Student: What is the target, and where does the binder sit?

Tutor: It is an adhesin, possibly just one domain. The site is mostly beta strands, mixing hydrophobic and polar side chains. All effects on binding, like the structures, are computer predictions rather than measurements.

Student: The target sequence is MLEGYSTNVTVAANASVPFNNVTIEKGCTAKLDAPGSIALNKSGVYMVTVDAAGIPSTAGIMSIQLSKDGVLQPQAQSAVTGATTDVDNMSFTTLVQVRQDNTCSCCSSPVVIRVVNTGVPVTYNIVNIVVTKVC

The starting 80-residue minibinder is SYEKMKRKDFMRFQKEQEKIFKEVIKKKKSSSFAELKKYVRKEAKDLFNKFPKNGSVKVTKMLKNQFKSFTKALFDFIKS

The two are predicted to dock like this:
């Protein structure tokens, strides 16, 4: 189980959201290996939940989306129309499957997930992530 | 200055979603896809109704998206 957050971070369009603080890290299944990068180290199914509140730098669509090994996950997204005067909220839950490589056990690397700011630039008052291996 | 969900409440919400997933795994052995979808929709709706919105349109919209994404993730899992 991994729980992380950041406060008062500004994220450019198409940049990864940094998680600068780790509040829970139990076991070896999920690890923050860089501020914007979470490694899923064991095979199985992970439940990933993201919660964010922020103000966009310009009026437009605020959007967050999960990336799995650099590929944006179409089902793992939240978007809202934002104005520069208001805090807006986004949240989503998804499942990420990490399969064991049956052909080469020594060739497998962990699956890496990121939360990408896919809309206009945003200053996040708070962003939270929880990652749990559920089976 | 803004409506926010307390981080501890969000963590409790994740735990409730994990319970639903674990029950889906148990039911997958003996239930049809249609029965599992009905179960997931009911449980997600019940969980949405439990969560306080305090009359906030923004929190309500956010929670609707949260349950939409969770429900779809479970449907995709059940199909696999």
């Amino acid at each position: 189980m991994l729980e992380g957050y950041s406060t008062n971070v500004t994220v450019a369009a198409n940049a990864s959201v940094p998680f600068n603080n780790v509040t829970i890290e139990k076991g070896c299944t999920a690890k923050l290996d860089a501020p914007g990068s979470i490694a899923l180290n064991k095979s199985g199914v992970y439940m990933v939940t993201v919660d964010a509140a922020g103000i966009p730098s310009t009026a437009g669509i605020m959007s967050i989306q999960l990336s799995k090994d650099g590929v944006l996950q179409p089902q793992a997204q939240s978007a809202v129309t934002g104005a520069t005067t208001d805090v807006d909220n986004m949240s989503f839950t998804t499942l990420v499957q990490v399969r064991q490589d049956n052909t080469c056990s020594c060739c497998s690397s962990p699956v890496v997930i990121r939360v990408v700011n896919t809309g206009v630039p945003v200053t996040y008052n708070i962003v939270n992530i929880v990652v749990t291996k559920v089976c | 200055s803004y409506e926010k969900m307390k981080r501890k409440d969000f963590m409790r919400f994740q735990k409730e979603q994990e319970k639903i997933f674990k029950e889906v795994i148990k039911k997958k052995k003996s239930s049809s896809f249609a029965e599992l979808k009905k179960y997931v929709r009911k449980e997600a709706k019940d969980l949405f109704n439990k969560f306080p919105k305090n009359g906030s349109v923004k929190v309500t919209k956010m929670l609707k998206n949260q349950f939409k994404s969770f429900t779809k993730a479970l449907f995709d899992f059940i199909k696999s």

The first round mutates the binder with E18->M and I25->H. E18 hydrogen-bonds to target T132 and touches V134, while I25 touches target C135. What happens?

Tutor: Computed binding goes up, making this the reference for the next round. M18 keeps both neighbors and adds target M47; H25 stays against C135. Methionine may suit this largely nonpolar patch, though either mutation could be responsible.

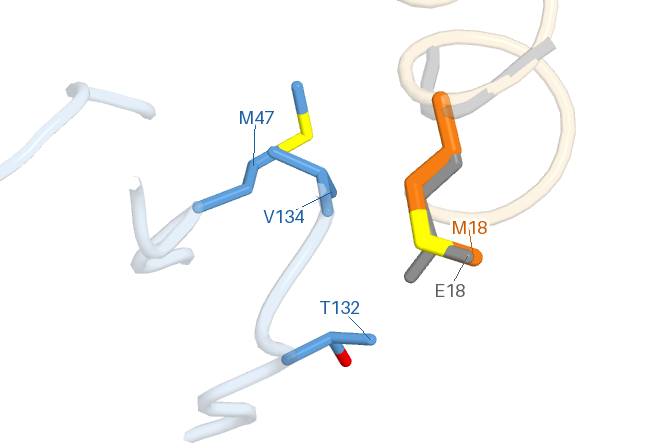
E18->M near target M47, T132 and V134, with the old side chain gray, the new orange and the target blue. Dashes in these pictures mark polar contacts in a single prediction; the text goes by what most predictions agree on, which may be fewer bonds.

Student: What about K6->R and K58->Q? K6 has no steady partner; K58 forms salt bridges with target D86 and D88.

Tutor: The pair is expected to enhance affinity and joins the reference. R6 forms a salt bridge with target D51, and both new residues hydrogen-bond to N89. Arginine's branched, charged tip may compensate for the lost bridges.

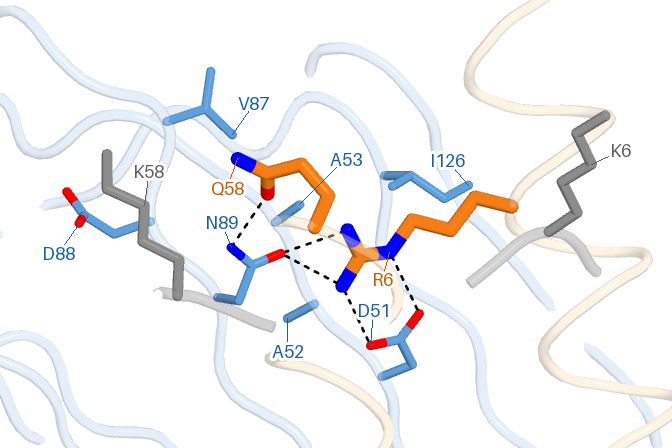
K6->R and K58->Q near target D51, D88 and N89.

Student: And N65->R with S69->K? N65 touches target S91; S69 touches F92 and hydrogen-bonds to the T93 backbone.

Tutor: Computed binding drops sharply, so the reference stays. R65 and K69 bond to the target backbone at N89 and Q77, but the T93 bond disappears. Long, charged side chains may fit poorly here.

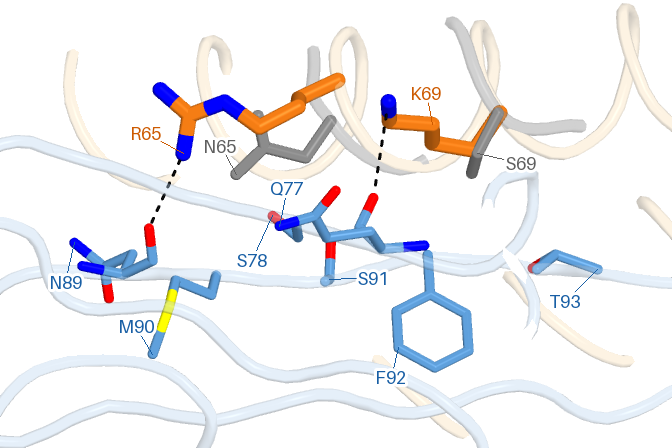
N65->R and S69->K near target Q77, N89, F92 and T93.

Student: Next come R6->L and F10->Y. R6 holds target D51 and N89; F10 lies across T49 to D51 and N128 to V130.

Tutor: They are computed to be strongly unfavorable. L6 has no steady partner, and Y10 keeps only target D51 and N128. Losing the salt bridge, accommodating a hydroxyl, or both may be costly.

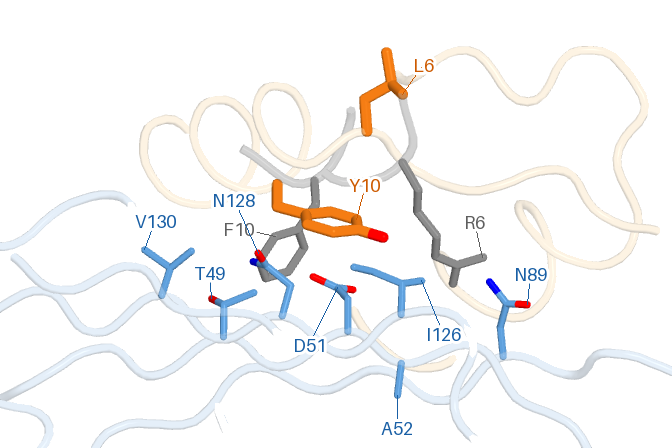
R6->L and F10->Y near target T49, D51 and N128.

Student: F70 rests on target T93, and F77 on L95. What do F70->L and F77->Q do?

Tutor: They are expected to reduce affinity greatly. L70 loses its contact, and Q77 only grazes target L95. The rings probably supply packing that these replacements cannot.

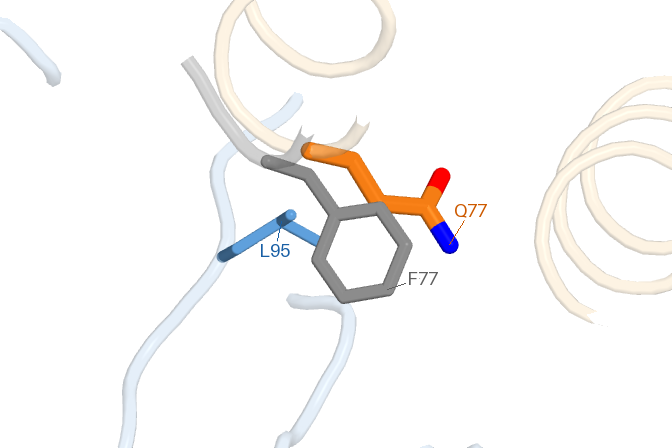
F77->Q beside target L95.

Student: How about E3->N and M11->L? Binder E3 touches target T7 and I126; M11 touches target E3 and V130.

Tutor: Computed binding goes down. N3 keeps target I126 and bonds to the N125 backbone, while L11 trades target E3 for I24. Binder Q58 and K61 both lose target N89, which may contribute.

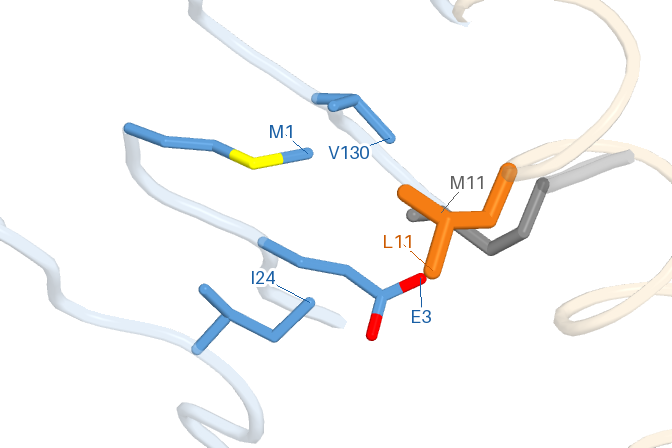
M11->L near target E3, I24 and V130.

Student: Consider R7->Y and S69->Y. R7 pairs with target E3 and touches Y5 and I126; S69 has its bond to T93.

Tutor: The result is computed to be very unfavorable. Y7 touches target T23, and Y69 touches S78 and F92. This packing apparently cannot replace the salt bridge and hydrogen bond.

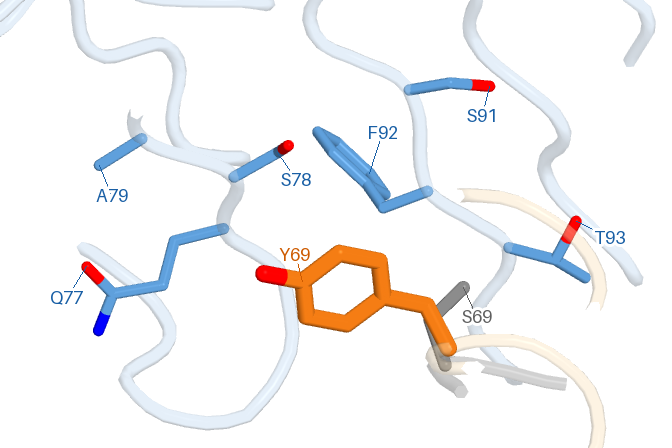
S69->Y near target S78, F92 and T93.

Student: And M62->Y with L74->P? M62 touches target D51, while L74 brushes L95.

Tutor: Computed binding falls steeply. The binder shifts, and neither new residue has a steady contact. Proline lacks the backbone hydrogen a helix needs, so it may distort the third helix.

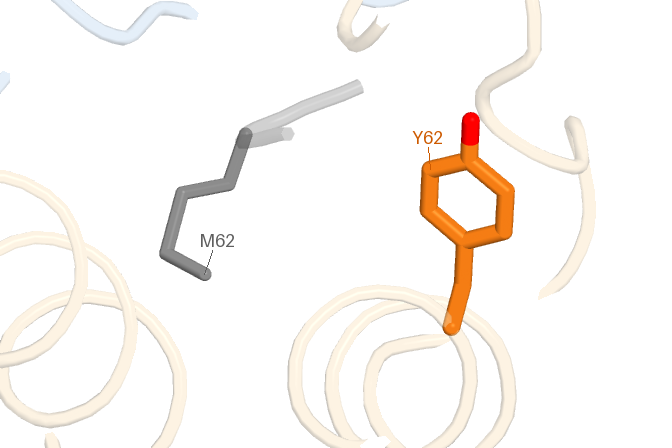
M62->Y, with the old binder overlaid on the new pose and no target residue near enough to draw.

Student: What of Q58->N, Q66->V and S69->I? Q58 bonds to target N89, Q66 to V50, S91, F92 and T93, and S69 to T93.

Tutor: Computed binding is about unchanged, and the reference stands. N58 adds a bond to target D88, V66 touches S91, and I69 makes only glancing contacts. The hydrogen bonds at 66 and 69 seem dispensable, unless N58 offsets their loss.

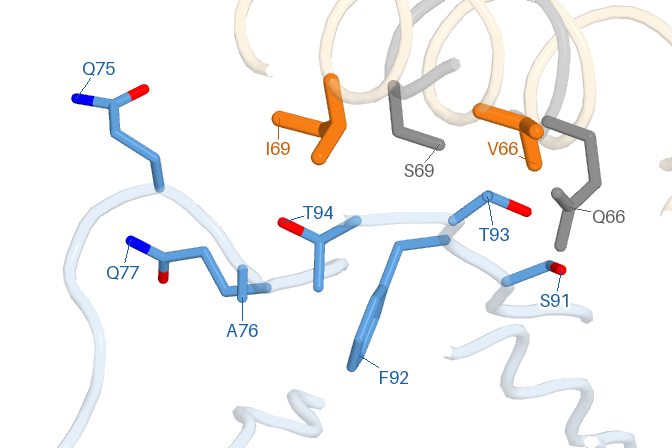
Q66->V and S69->I near target S91, F92 and T93.

Student: From those same two glutamines, what about Q58->M and Q66->H?

Tutor: These are expected to reduce affinity. M58 touches target V87 and N89, and H66 bonds to D51 and T93. Binder R6 loses its salt bridge, perhaps because H66 competes for D51.

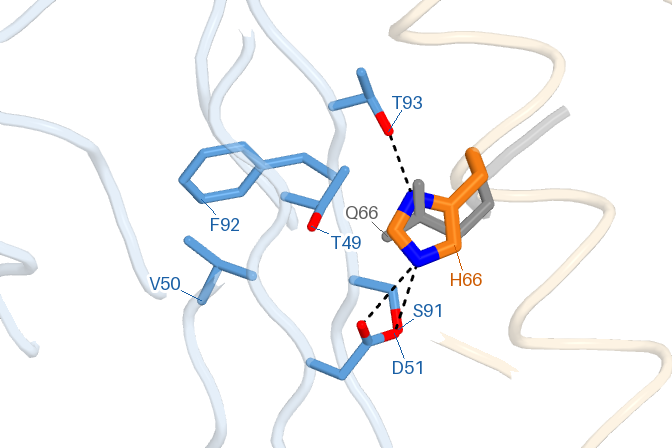
Q66->H near target D51, S91 and T93.

Student: Y2 skims target A53, and F77 rests on L95. How do Y2->V and F77->R fare?

Tutor: They are computed to be unfavorable. V2 has no steady partner, although R77 touches target V45 and L95 and bonds to Q97. That nonpolar patch may prefer phenylalanine to a charge.

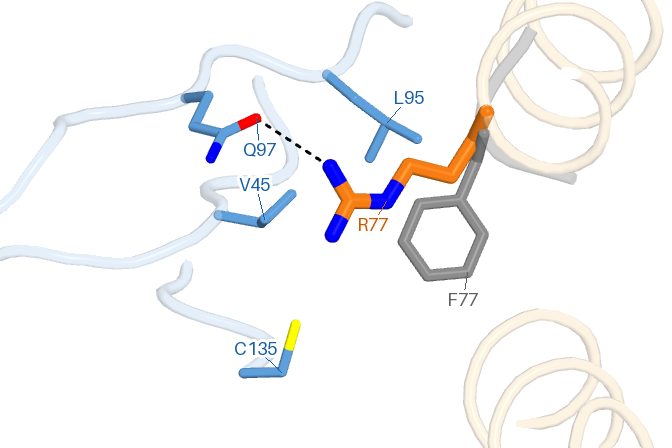
F77->R near target V45, L95 and Q97.

Student: And F10->H with F70->P? F10 spans two target strands, and F70 touches target T93.

Tutor: Computed binding goes far down. H10 keeps all its neighbors and adds bonds to target T49 and N128, while P70 hardly reaches T93. Helix disruption by proline is plausible, so histidine cannot be judged separately.

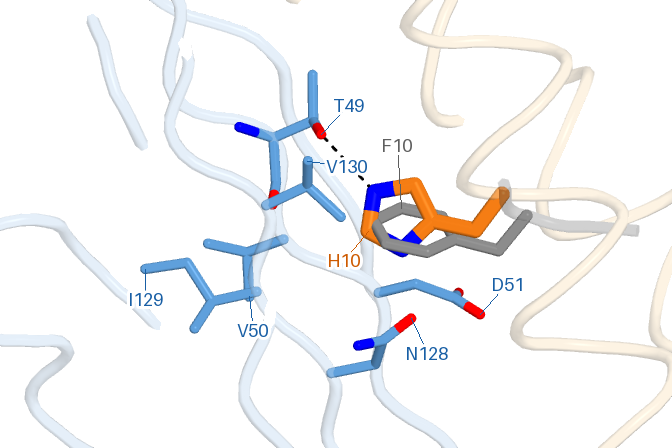
F10->H near target T49, D51 and N128.

Student: Now E3->N, Q14->H and Q66->L. Binder E3 touches target T7 and I126, Q14 touches T49 and V130, and Q66 has its hydrogen-bond network around S91.

Tutor: Together they are expected to enhance affinity, and this becomes the reference. N3 keeps target I126. H14 adds M47 and bonds to T49 and T132, while L66 lies against T49, S91 and F92. Better packing at 14 and 66 is a plausible reason, especially as E3->N also appears in an unfavorable pair.

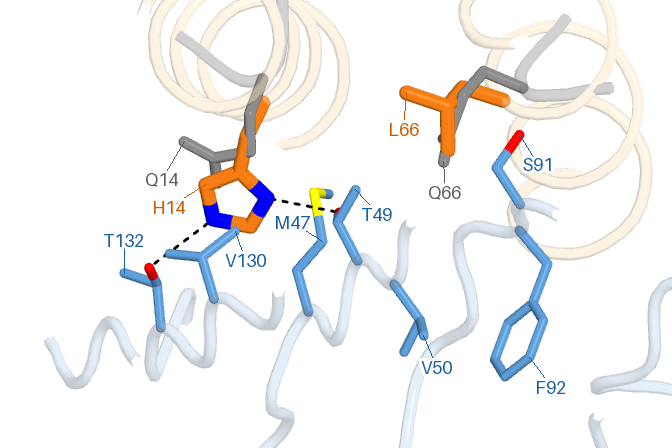
Q14->H and Q66->L near target M47, T49, F92 and T132.

Student: What about F10->L, H14->I and H25->F? F10 spans its two strands, H14 bonds to target T49 and T132, and H25 touches C135.

Tutor: The set is computed to be highly unfavorable. The binder moves: L10 loses contact, I14 keeps only target V130, and F25 meets V87. Changing three contacts on one helix may dislodge it.

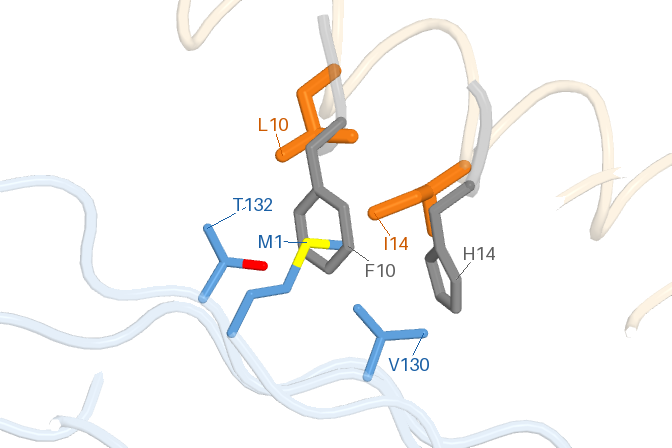
F10->L and H14->I near target M1, V130 and T132, with the old binder overlaid on the new pose.

Student: And R6->F, N65->T and L66->S? R6 pairs with target D51, N65 touches S91, and L66 touches T49, S91 and F92.

Tutor: Computed binding declines. F6 touches target D51, A52 and I126, T65 makes only light contact, and S66 bonds to T93 but loses T49. The missing salt bridge or reduced packing could explain it.

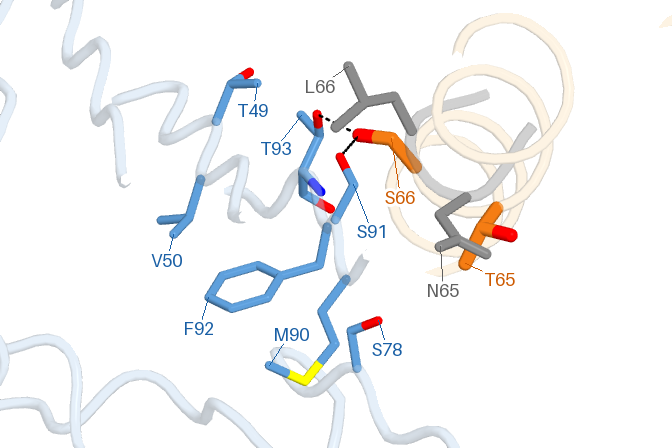
N65->T and L66->S near target T49, S91 and T93.

Student: N65 touches target S91, and F70 now covers M47 and T93. What do N65->I and F70->T do?

Tutor: They are expected to reduce affinity. I65 adds target N89, but T70 loses M47 and scarcely meets T93. Again, a smaller residue at 70 seems to leave a gap.

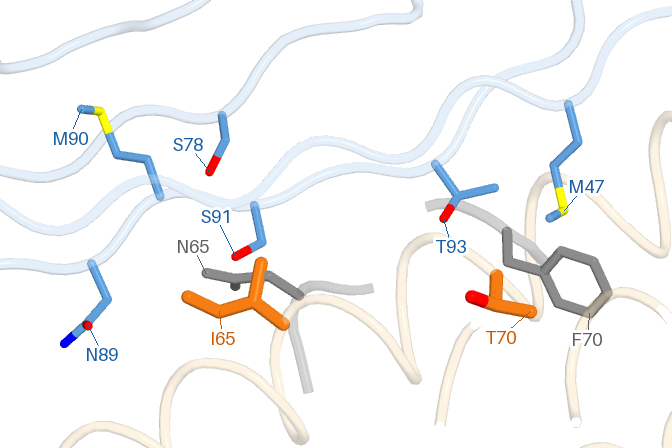
N65->I and F70->T near target M47, N89 and T93.

Student: How about K22->G and A73->H? K22 grazes target V134; A73 sits against T94 and L95.

Tutor: Computed binding goes down heavily. G22 has no contact, and H73 bonds to the target backbone at Q75 and T93 but loses L95. Glycine may loosen the helix, or histidine may be too bulky.

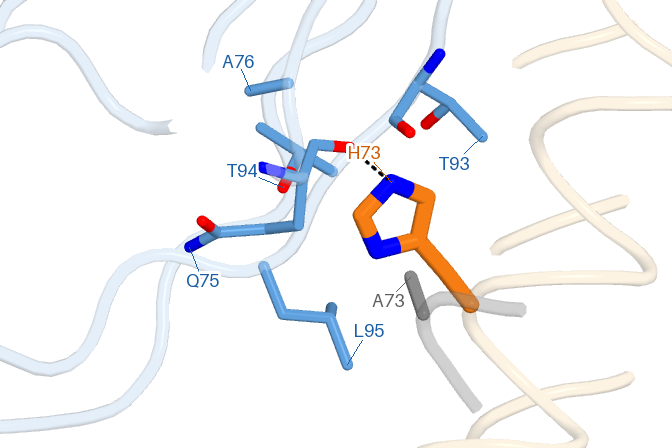
A73->H near target Q75, T93 and L95.

Student: And F10->I with Q58->N? F10 has its broad contact across two strands, and Q58 bonds to target N89.

Tutor: Computed binding barely changes, so the reference stays. I10 touches only target D51, while N58 keeps the N89 bond. The contacts do not explain why so much lost packing is tolerated.

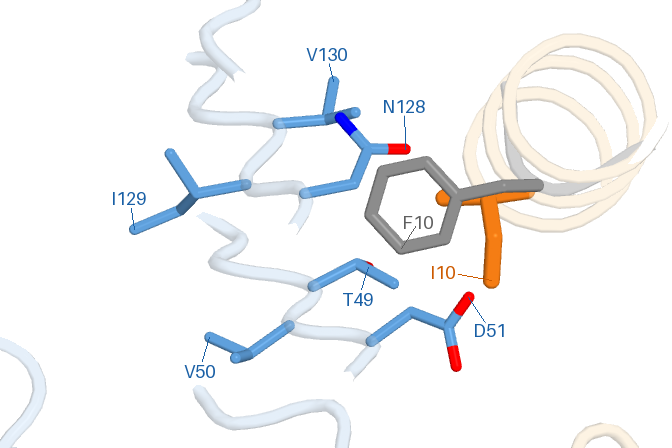
F10->I near target T49, D51 and N128.

Student: Which design is best overall?

Tutor: The one carrying E3->N, K6->R, Q14->H, E18->M, I25->H, K58->Q and Q66->L. Its interface is confidently modelled, and it is expected to enhance affinity greatly over the start.

Its sequence is SYNKMRRKDFMRFHKEQMKIFKEVHKKKKSSSFAELKKYVRKEAKDLFNKFPKNGSVQVTKMLKNLFKSFTKALFDFIKS

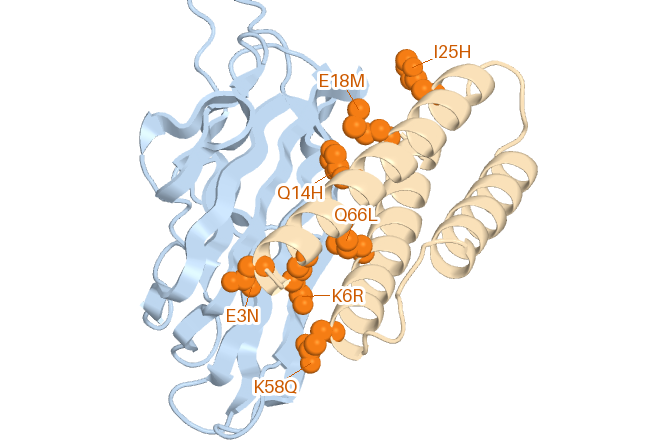
The final complex, with the target pale blue, the binder pale orange and mutated side chains as orange spheres.

Student: So what does this target want?

Tutor: The predictions favor nonpolar packing from two helices: binder M18 and F21 around target V134, L66 against F92, F70 over M47 and T93, and F77 on L95. Binder F10 spans two strands, though isoleucine is tolerated alongside N58. Favored polar contacts are binder R6 with target D51, H14 with T49 and T132, and an amide at 58 with N89.

They argue against helical prolines, smaller residues at binder 70, polar ones at 77, lysine or tyrosine at 69, and bulk at 73. Since the mutations come in groups, each individual preference remains an inference.